Q: The target is an acyl carrier protein from Enterobacteriaceae: MPPSLAEVIHLIRSRCDGAPGFITTETRLVSGLGFCSDDMEELLHEAEWRFGVRFPSDENALRELFTLRPHEYLLTPQESQPLSPAWVLCRLRGAPLPVQADISVGDFFRGLTALCLKGGEM

The starting binder is a nanobody: QGQLVESGGGLVQPGGSLRLSCADAGDNFRHSIMAWYRQAPGKERELVARIYPSGYIKYADFVKGRFTISRDNAKSTLYLQMNSLKPEDTAMYYCARDDRYDPDLIYWGQGTRVTVSA

Backbone model:
């Protein structure tokens, strides 16, 4: 069963420290709510448990699910650190530097909903 | 709801080790999110570690590799191996069937006391 937006917002709010303000589909998880990579990983596992889905563990598959760019890393922040192997290679090649992905609540909701519907079509 | 019974607490010197156990008498341990919390006198209860049915583990920052949470689904038992204990680890340690989505549904054990005395 795909979750409602209200259920997804409640899940996200339950992971916040303090009292976050009004949360909308445009709210960013990292820059808006202060999620670190550990918070993001736990959020995915909570959603798996609560909504009966399985997120891919591979960063490329996560990029496809959440429509991320090739240099964005959702769960592996060490790849976005200065002087990491990925960072150095991007610098040497003049490619965009690796960064931590900062998806919105809406992006998370759409990706989670897509997983729920895909599992239901078996 | 099945009871949660903690054991393994006690008095230990700094640098010592303890292994806490939590037996879950319920029939849904395998599918539950399980956690250890602790509460020092005069302080709020705080997470120590959480383990998901998937095997994912979240540790509180203060653990810093000193503690290891694990579960044995065949025995319906949760464990916390505590190494390199410090006086600030002194607290009541509680086993929980955790639910941060709905905190009213959290089921708490009665706790086991850990004392680390210098």
């Amino acid at each position: 069963m795909p979750p409602s937006l209200a259920e997804v917002i409640h899940l996200i709010r339950s992971r916040c420290d303090g009292a976050p303000g009004f949360i909308t589909t445009e709210t960013r998880l990292v820059s808006g709510l202060g999620f670190c990579s550990d918070d993001m990983e736990e959020l995915l596992h909570e959603a798996e448990w609560r909504f009966g889905v399985r997120f891919p563990s591979d960063e490329n598959a996560l990029r496809e699910l959440f429509t991320l760019r090739p240099h964005e890393y959702l769960l592996t922040p060490q790849e976005s650190q200065p002087l990491s192997p990925a960072w150095v290679l991007c610098r040497l090649r003049g490619a965009p530097l690796p960064v931590q992905a900062d998806i919105s609540v809406g992006d998370f909701f759409r990706g989670l909903t897509a997983l729920c519907l895909k599992g239901g079509e078996m | 709801q099945g009871q949660l019974v903690e054991s393994g607490g006690g008095l230990v010197q700094p640098g010592g080790s303890l292994r806490l156990s939590c037996a879950d008498a319920g029939d849904n341990f395998r599918h539950s999110i399980m956690a250890w919390y602790r509460q020092a006198p005069g302080k709020e209860r705080e997470l120590v570690a959480r383990i998901y049915p998937s095997g994912y583990i979240k540790y509180a920052d203060f653990v810093k590799g000193r503690f290891t949470i694990s579960r044995d689904n065949a025995k319906s038992t949760l464990y916390l191996q505590m190494n390199s204990l410090k006086p600030e680890d002194t607290a009541m340690y509680y086993c929980a069937r955790d639910d941060r989505y709905d905190p009213d549904l959290i089921y708490w054990g009665q706790g086991t006391r850990v004392t680390v005395s210098a």

Where do they meet?

A: The site is mostly helical, with an acidic stretch at target E41, E42 and E46, the rings of H45 and W49, and basic R15 and R50. The binder's CDR2 loop covers the acidic stretch, CDR1 meets target W49, and CDR3 reaches target H10 to R15 and R50. Numbering is sequential along each chain, with no antibody scheme. All structures and binding effects here are predictions, not measurements. Each mutant is compared with the template, the best design so far.

Q: What do S32N in CDR1 and K58R in CDR2 do together?

A: The mutant ranks far lower. In the template, binder S32 has no stable contact and K58 lies against target E42. The mutant cannot be placed reliably on the target, and neither change can be singled out.

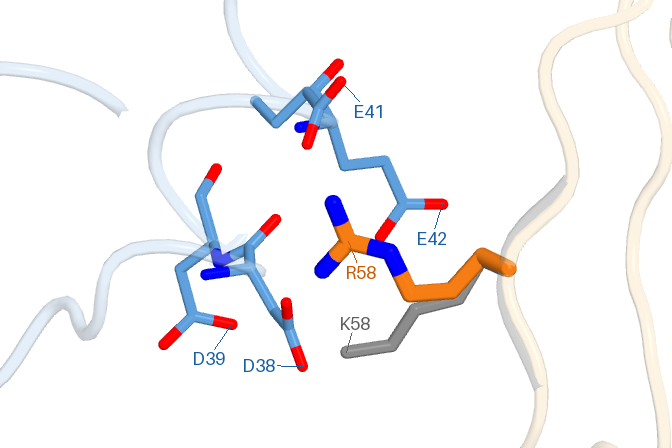
K58R overlaid on the template's pose, with the old side chain gray, the new one orange, and target D38, D39, E41 and E42 blue. The close-ups each come from a single predicted structure, whose polar contacts are dashed; the description keeps to bonds found in a majority of the models.

Q: What about Y56G in CDR2 with R100G in CDR3?

A: The pair is expected to hurt greatly. Binder Y56 rests on target E41, E42 and H45, while R100 hydrogen-bonds to the backbone of target S14 and sits against R15 despite their like charges. No dependable pose emerges. Glycine removes both side chains and may loosen the loops.

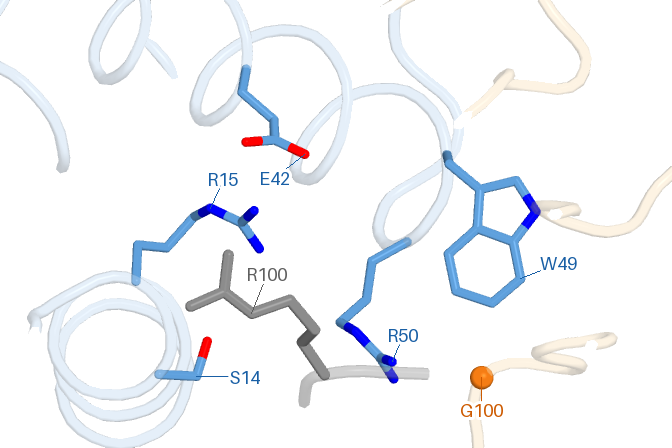
R100G on the template's pose, near target S14, R15 and R50.

Q: And I57T in CDR2 with Y101G in CDR3?

A: This ranks much lower. Binder I57 makes no lasting contact, but Y101 lies against target H10, L11 and R50, and its backbone hydrogen-bonds to H10. The mutant's placement is uncertain. Losing the ring is a plausible cause, though I57T may contribute.

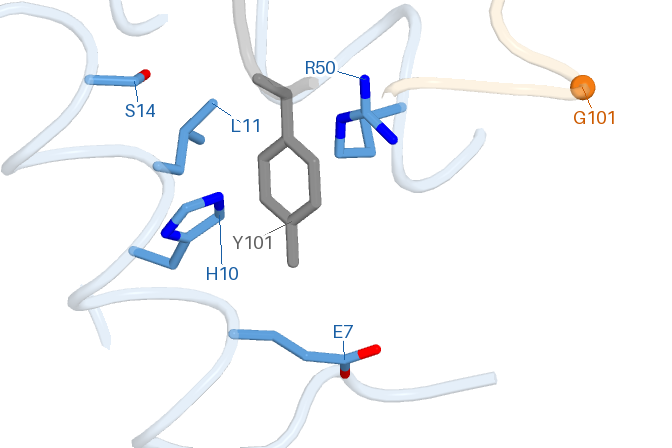
Y101G on the template's pose, near target H10, L11 and R50.

Q: How does Y52N in CDR2 fare with Y101T?

A: It falls far below the template. Binder Y52 hydrogen-bonds to target E42 and E46 and packs against both and H45. With smaller polar residues replacing both tyrosines, no clear binding mode is predicted, and either loss could be responsible.

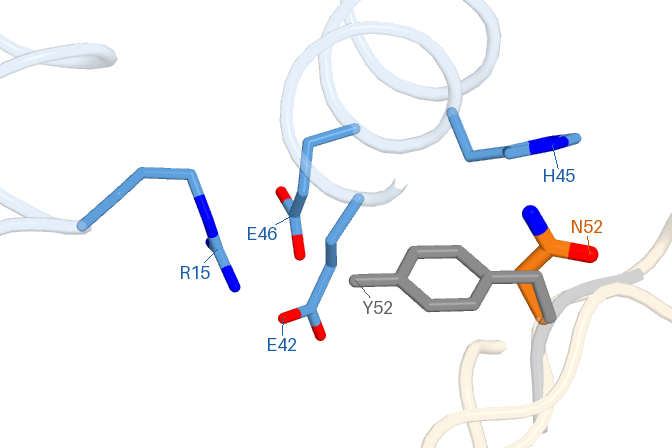
Y52N on the template's pose, near target E42, H45 and E46.

Q: What does K58R do alone?

A: It is expected to hurt badly. Arginine keeps the positive charge of the lysine beside target E42, yet the mutant has no reliable pose. The contacts do not explain this.

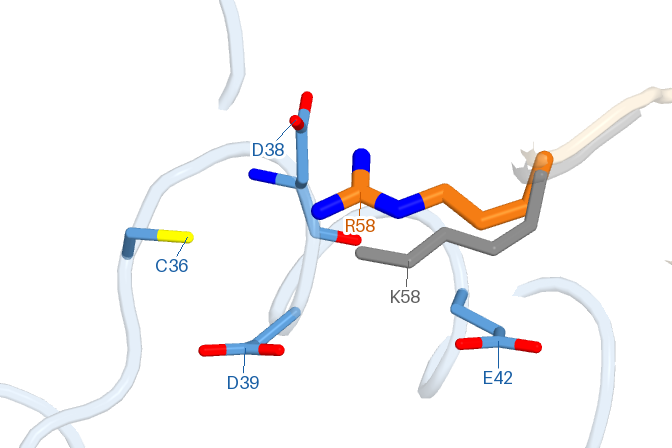
K58R on the template's pose, near target C36, D38, D39 and E42.

Q: What about R50Y in the binder's CDR2?

A: That mutant ranks far lower. Binder R50 forms a salt bridge with target E42, although it also sits near the positive target R15. The tyrosine version cannot be placed with confidence, which suggests that the bridge is worth more than any relief from repulsion.

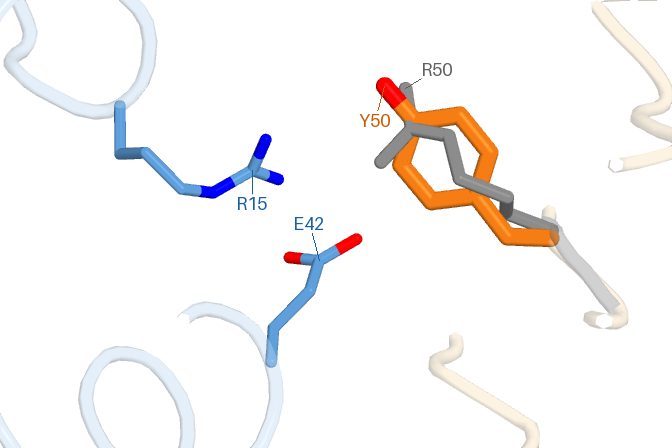
Binder R50Y on the template's pose, near target R15 and E42.

Q: And R30S in CDR1 together with K58R?

A: This ranks far higher and becomes the template. Where binder K58 only lay against target E42, R58 packs against D38, D39 and E42 and forms salt bridges with D39 and E42. Arginine's broad charged tip suits such a cluster of carboxylates.

Since K58R alone ranks far lower, R30S makes the difference in that background, though it is not assessed by itself. Neither arginine nor serine at binder position 30 holds a steady contact, so its effect is presumably indirect.

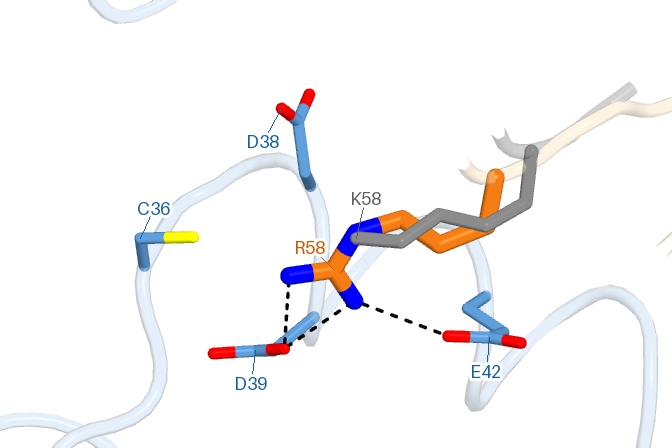
K58R beside target C36, D38, D39 and E42.

Q: What does S32N do on this template?

A: It is expected to help, and it is carried forward. Serine and asparagine both just graze target W49, so the contacts offer no explanation. Its earlier pairing with K58R says little against it, because K58R ranks far lower there without it too.

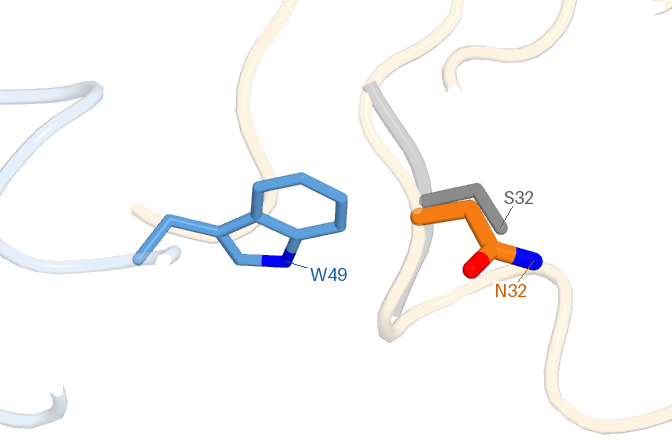
S32N beside target W49.

Q: And I33V, next door in CDR1?

A: The mutant ranks higher and is the new template. Valine rests on target W49 as isoleucine does, and the smaller side chain may fit the ring more comfortably. Elsewhere, binder D98 loses a salt bridge to target R50, and binder P103 stops packing against that residue, so the gain is not a simple matter of added contact.

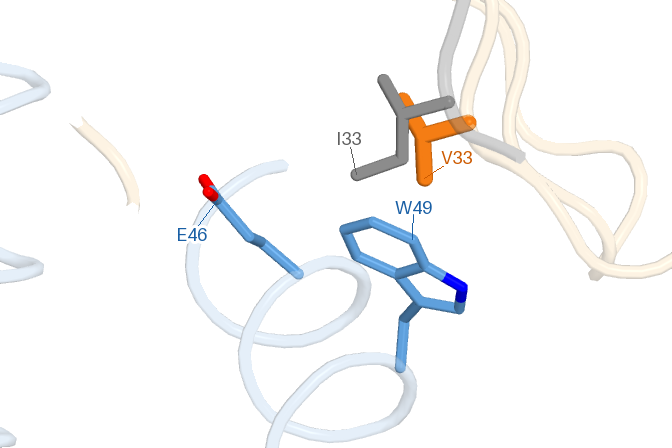
I33V beside target E46 and W49.

Q: How does Y101N compare?

A: It ranks about level, so the template keeps tyrosine. CDR3 now sits differently than in the starting design, and either residue only brushes target R50. That probably explains why the ring is dispensable here.

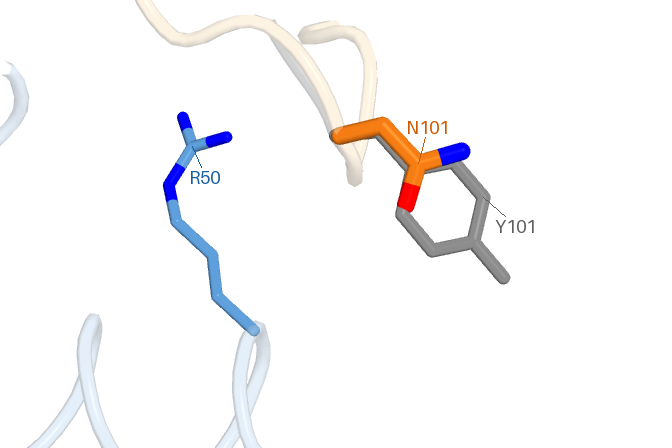
Y101N beside target R50.

Q: What about Y52E with R100M?

A: Together they are expected to hurt severely. Binder Y52 hydrogen-bonds to target E42 and still packs against E42, H45 and E46. Binder R100 now lies on target W49, hydrogen-bonds to its backbone, and uses its own backbone to bond to target R50. The mutant has no trustworthy pose. Glutamate may be repelled by the acidic stretch, but the two effects cannot be separated.

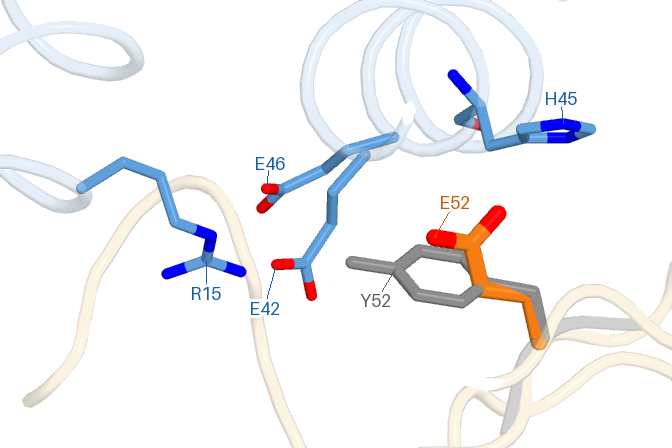
Y52E on the template's pose, near target E42, H45 and E46.

Q: And Y52F with P103I in CDR3?

A: The ranking is much lower, and the binder shifts position. Its F52 keeps none of the tyrosine's steady contacts, and I103 touches only target H10, where proline covers H10, L11 and S14. Binder R58 also stops packing against target D39, and binder D98 loses a salt bridge to target R15. The missing hydroxyl, the loss of proline's rigidity, or both may be the cause.

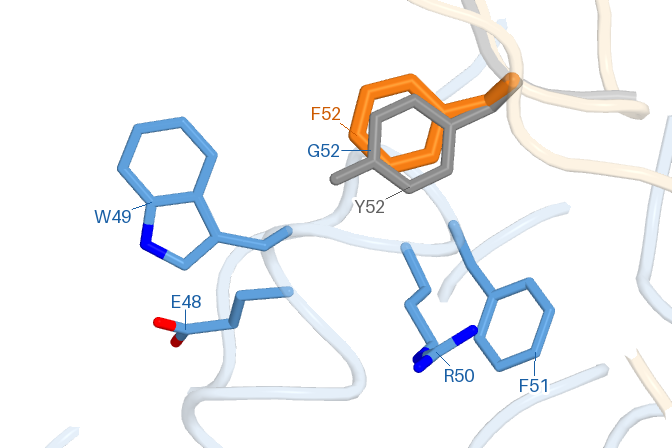
Y52F with the template laid onto the mutant's pose, near target E48, W49 and R50.

Q: What does Y56K do?

A: It ranks far below the template. Binder Y56 now hydrogen-bonds to the backbone of target D38 while lying across E41, E42 and H45. Lysine yields no convincing pose, so a complementary charge apparently cannot replace the ring and its hydroxyl.

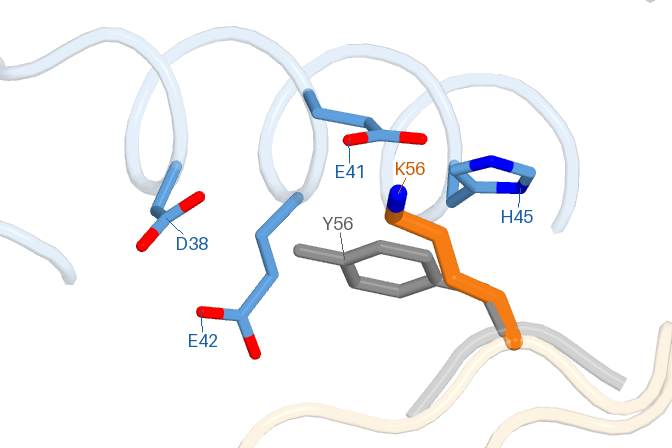
Y56K on the template's pose, near target D38, E41, E42 and H45.

Q: How about S54A in CDR2 with P103S?

A: This pair is expected to hurt a great deal. Alanine lacks the hydroxyl through which binder S54 bonds to target H45, and serine lacks the proline ring that meets target H10, L11 and S14. The mutant's placement is unresolved, as is each change's share in the loss.

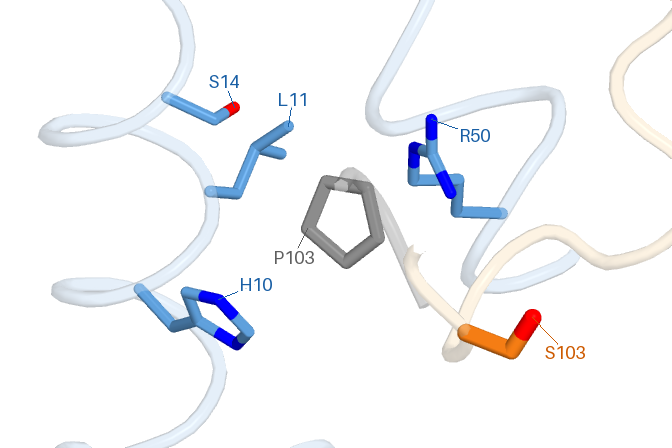
P103S on the template's pose, near target H10, L11 and S14.

Q: And Y56Q?

A: Glutamine ranks far lower, with no reliable pose. It can form hydrogen bonds, but it lacks the broad face that tyrosine lays on target E41, E42 and H45. Taken with Y56K, this suggests that the aromatic shape matters.

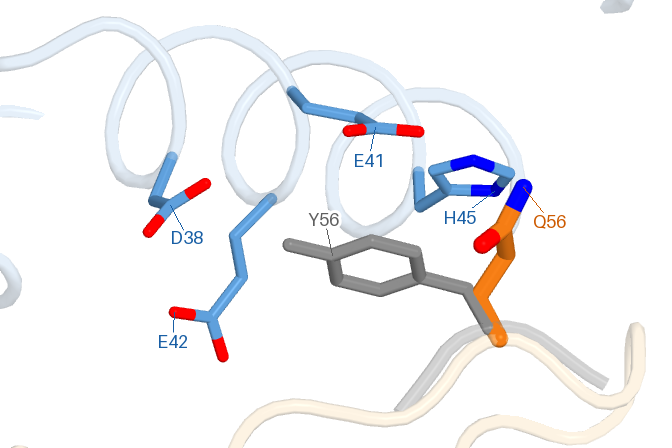
Y56Q on the template's pose, near target D38, E41, E42 and H45.

Q: What happens with Y52Q?

A: The change is expected to hurt sharply. The template's ring packs against target E42, H45 and E46 and presents its hydroxyl to E42, whereas the mutant finds no clear placement. This isolates position 52, where tyrosine probably works by combining packing with hydrogen bonding.

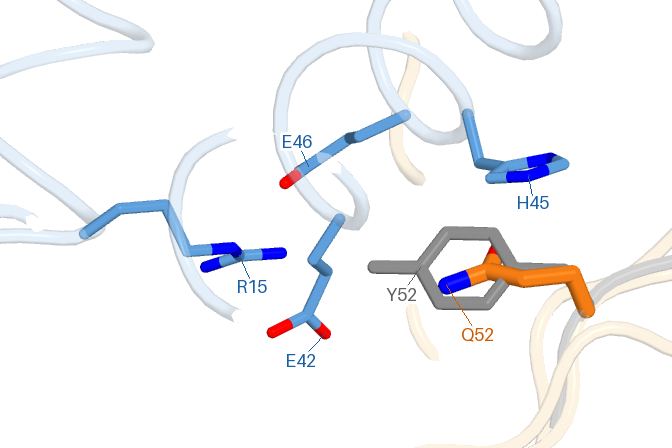
Y52Q on the template's pose, near target E42, H45 and E46.

Q: And P53S with R58K, both in CDR2?

A: That combination ranks much lower. Binder P53 rests on target W49, and R58 bridges to target D39 and E42. No dependable pose remains. Serine may relax the loop and lysine may span the acids less well, but neither change is isolated.

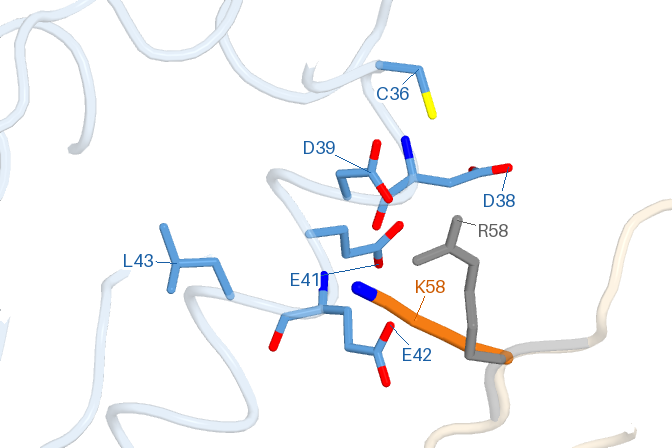
R58K on the template's pose, near target D38, D39 and E42.

Q: Which design ranks highest overall?

A: The one carrying R30S, S32N, I33V and K58R ranks far above the start and has a confidently predicted interface. Its sequence is: QGQLVESGGGLVQPGGSLRLSCADAGDNFSHNVMAWYRQAPGKERELVARIYPSGYIRYADFVKGRFTISRDNAKSTLYLQMNSLKPEDTAMYYCARDDRYDPDLIYWGQGTRVTVSA

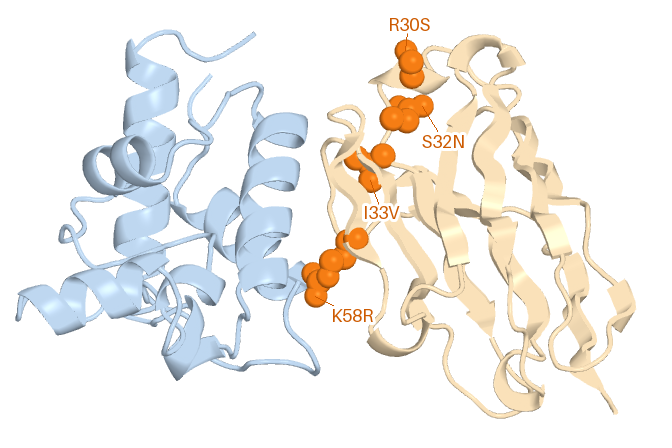
The whole final complex, with the target pale blue, the binder pale orange, and side chains that differ from the start as orange spheres.

Q: What does this target want from a binder?

A: The predictions favor a CDR2 that meets the acidic helix with both rings and positive charge. Tyrosines at binder 52 and 56 lie over target E42 and H45, binder R50 pairs with target E42, and binder R58 bridges target D39 and E42. That last arginine is favored only alongside serine at binder 30.

Around target W49, they favor valine at binder 33 and asparagine at 32, and the best design keeps P53 and a backbone hydrogen bond from H31. Binder S54 bonds to target H45, while in CDR3, D98 pairs with target R15, R100 lies on target W49, and P103 covers target H10, L11 and S14. The case for binder P53, S54, R100 and P103 is less certain, since each is changed only in pairs, and D98 is never varied. Binder 101 tolerates asparagine.

The predictions argue against replacing either CDR2 tyrosine with a flexible polar or charged residue, even one complementary in charge, and against trading binder R50 for tyrosine.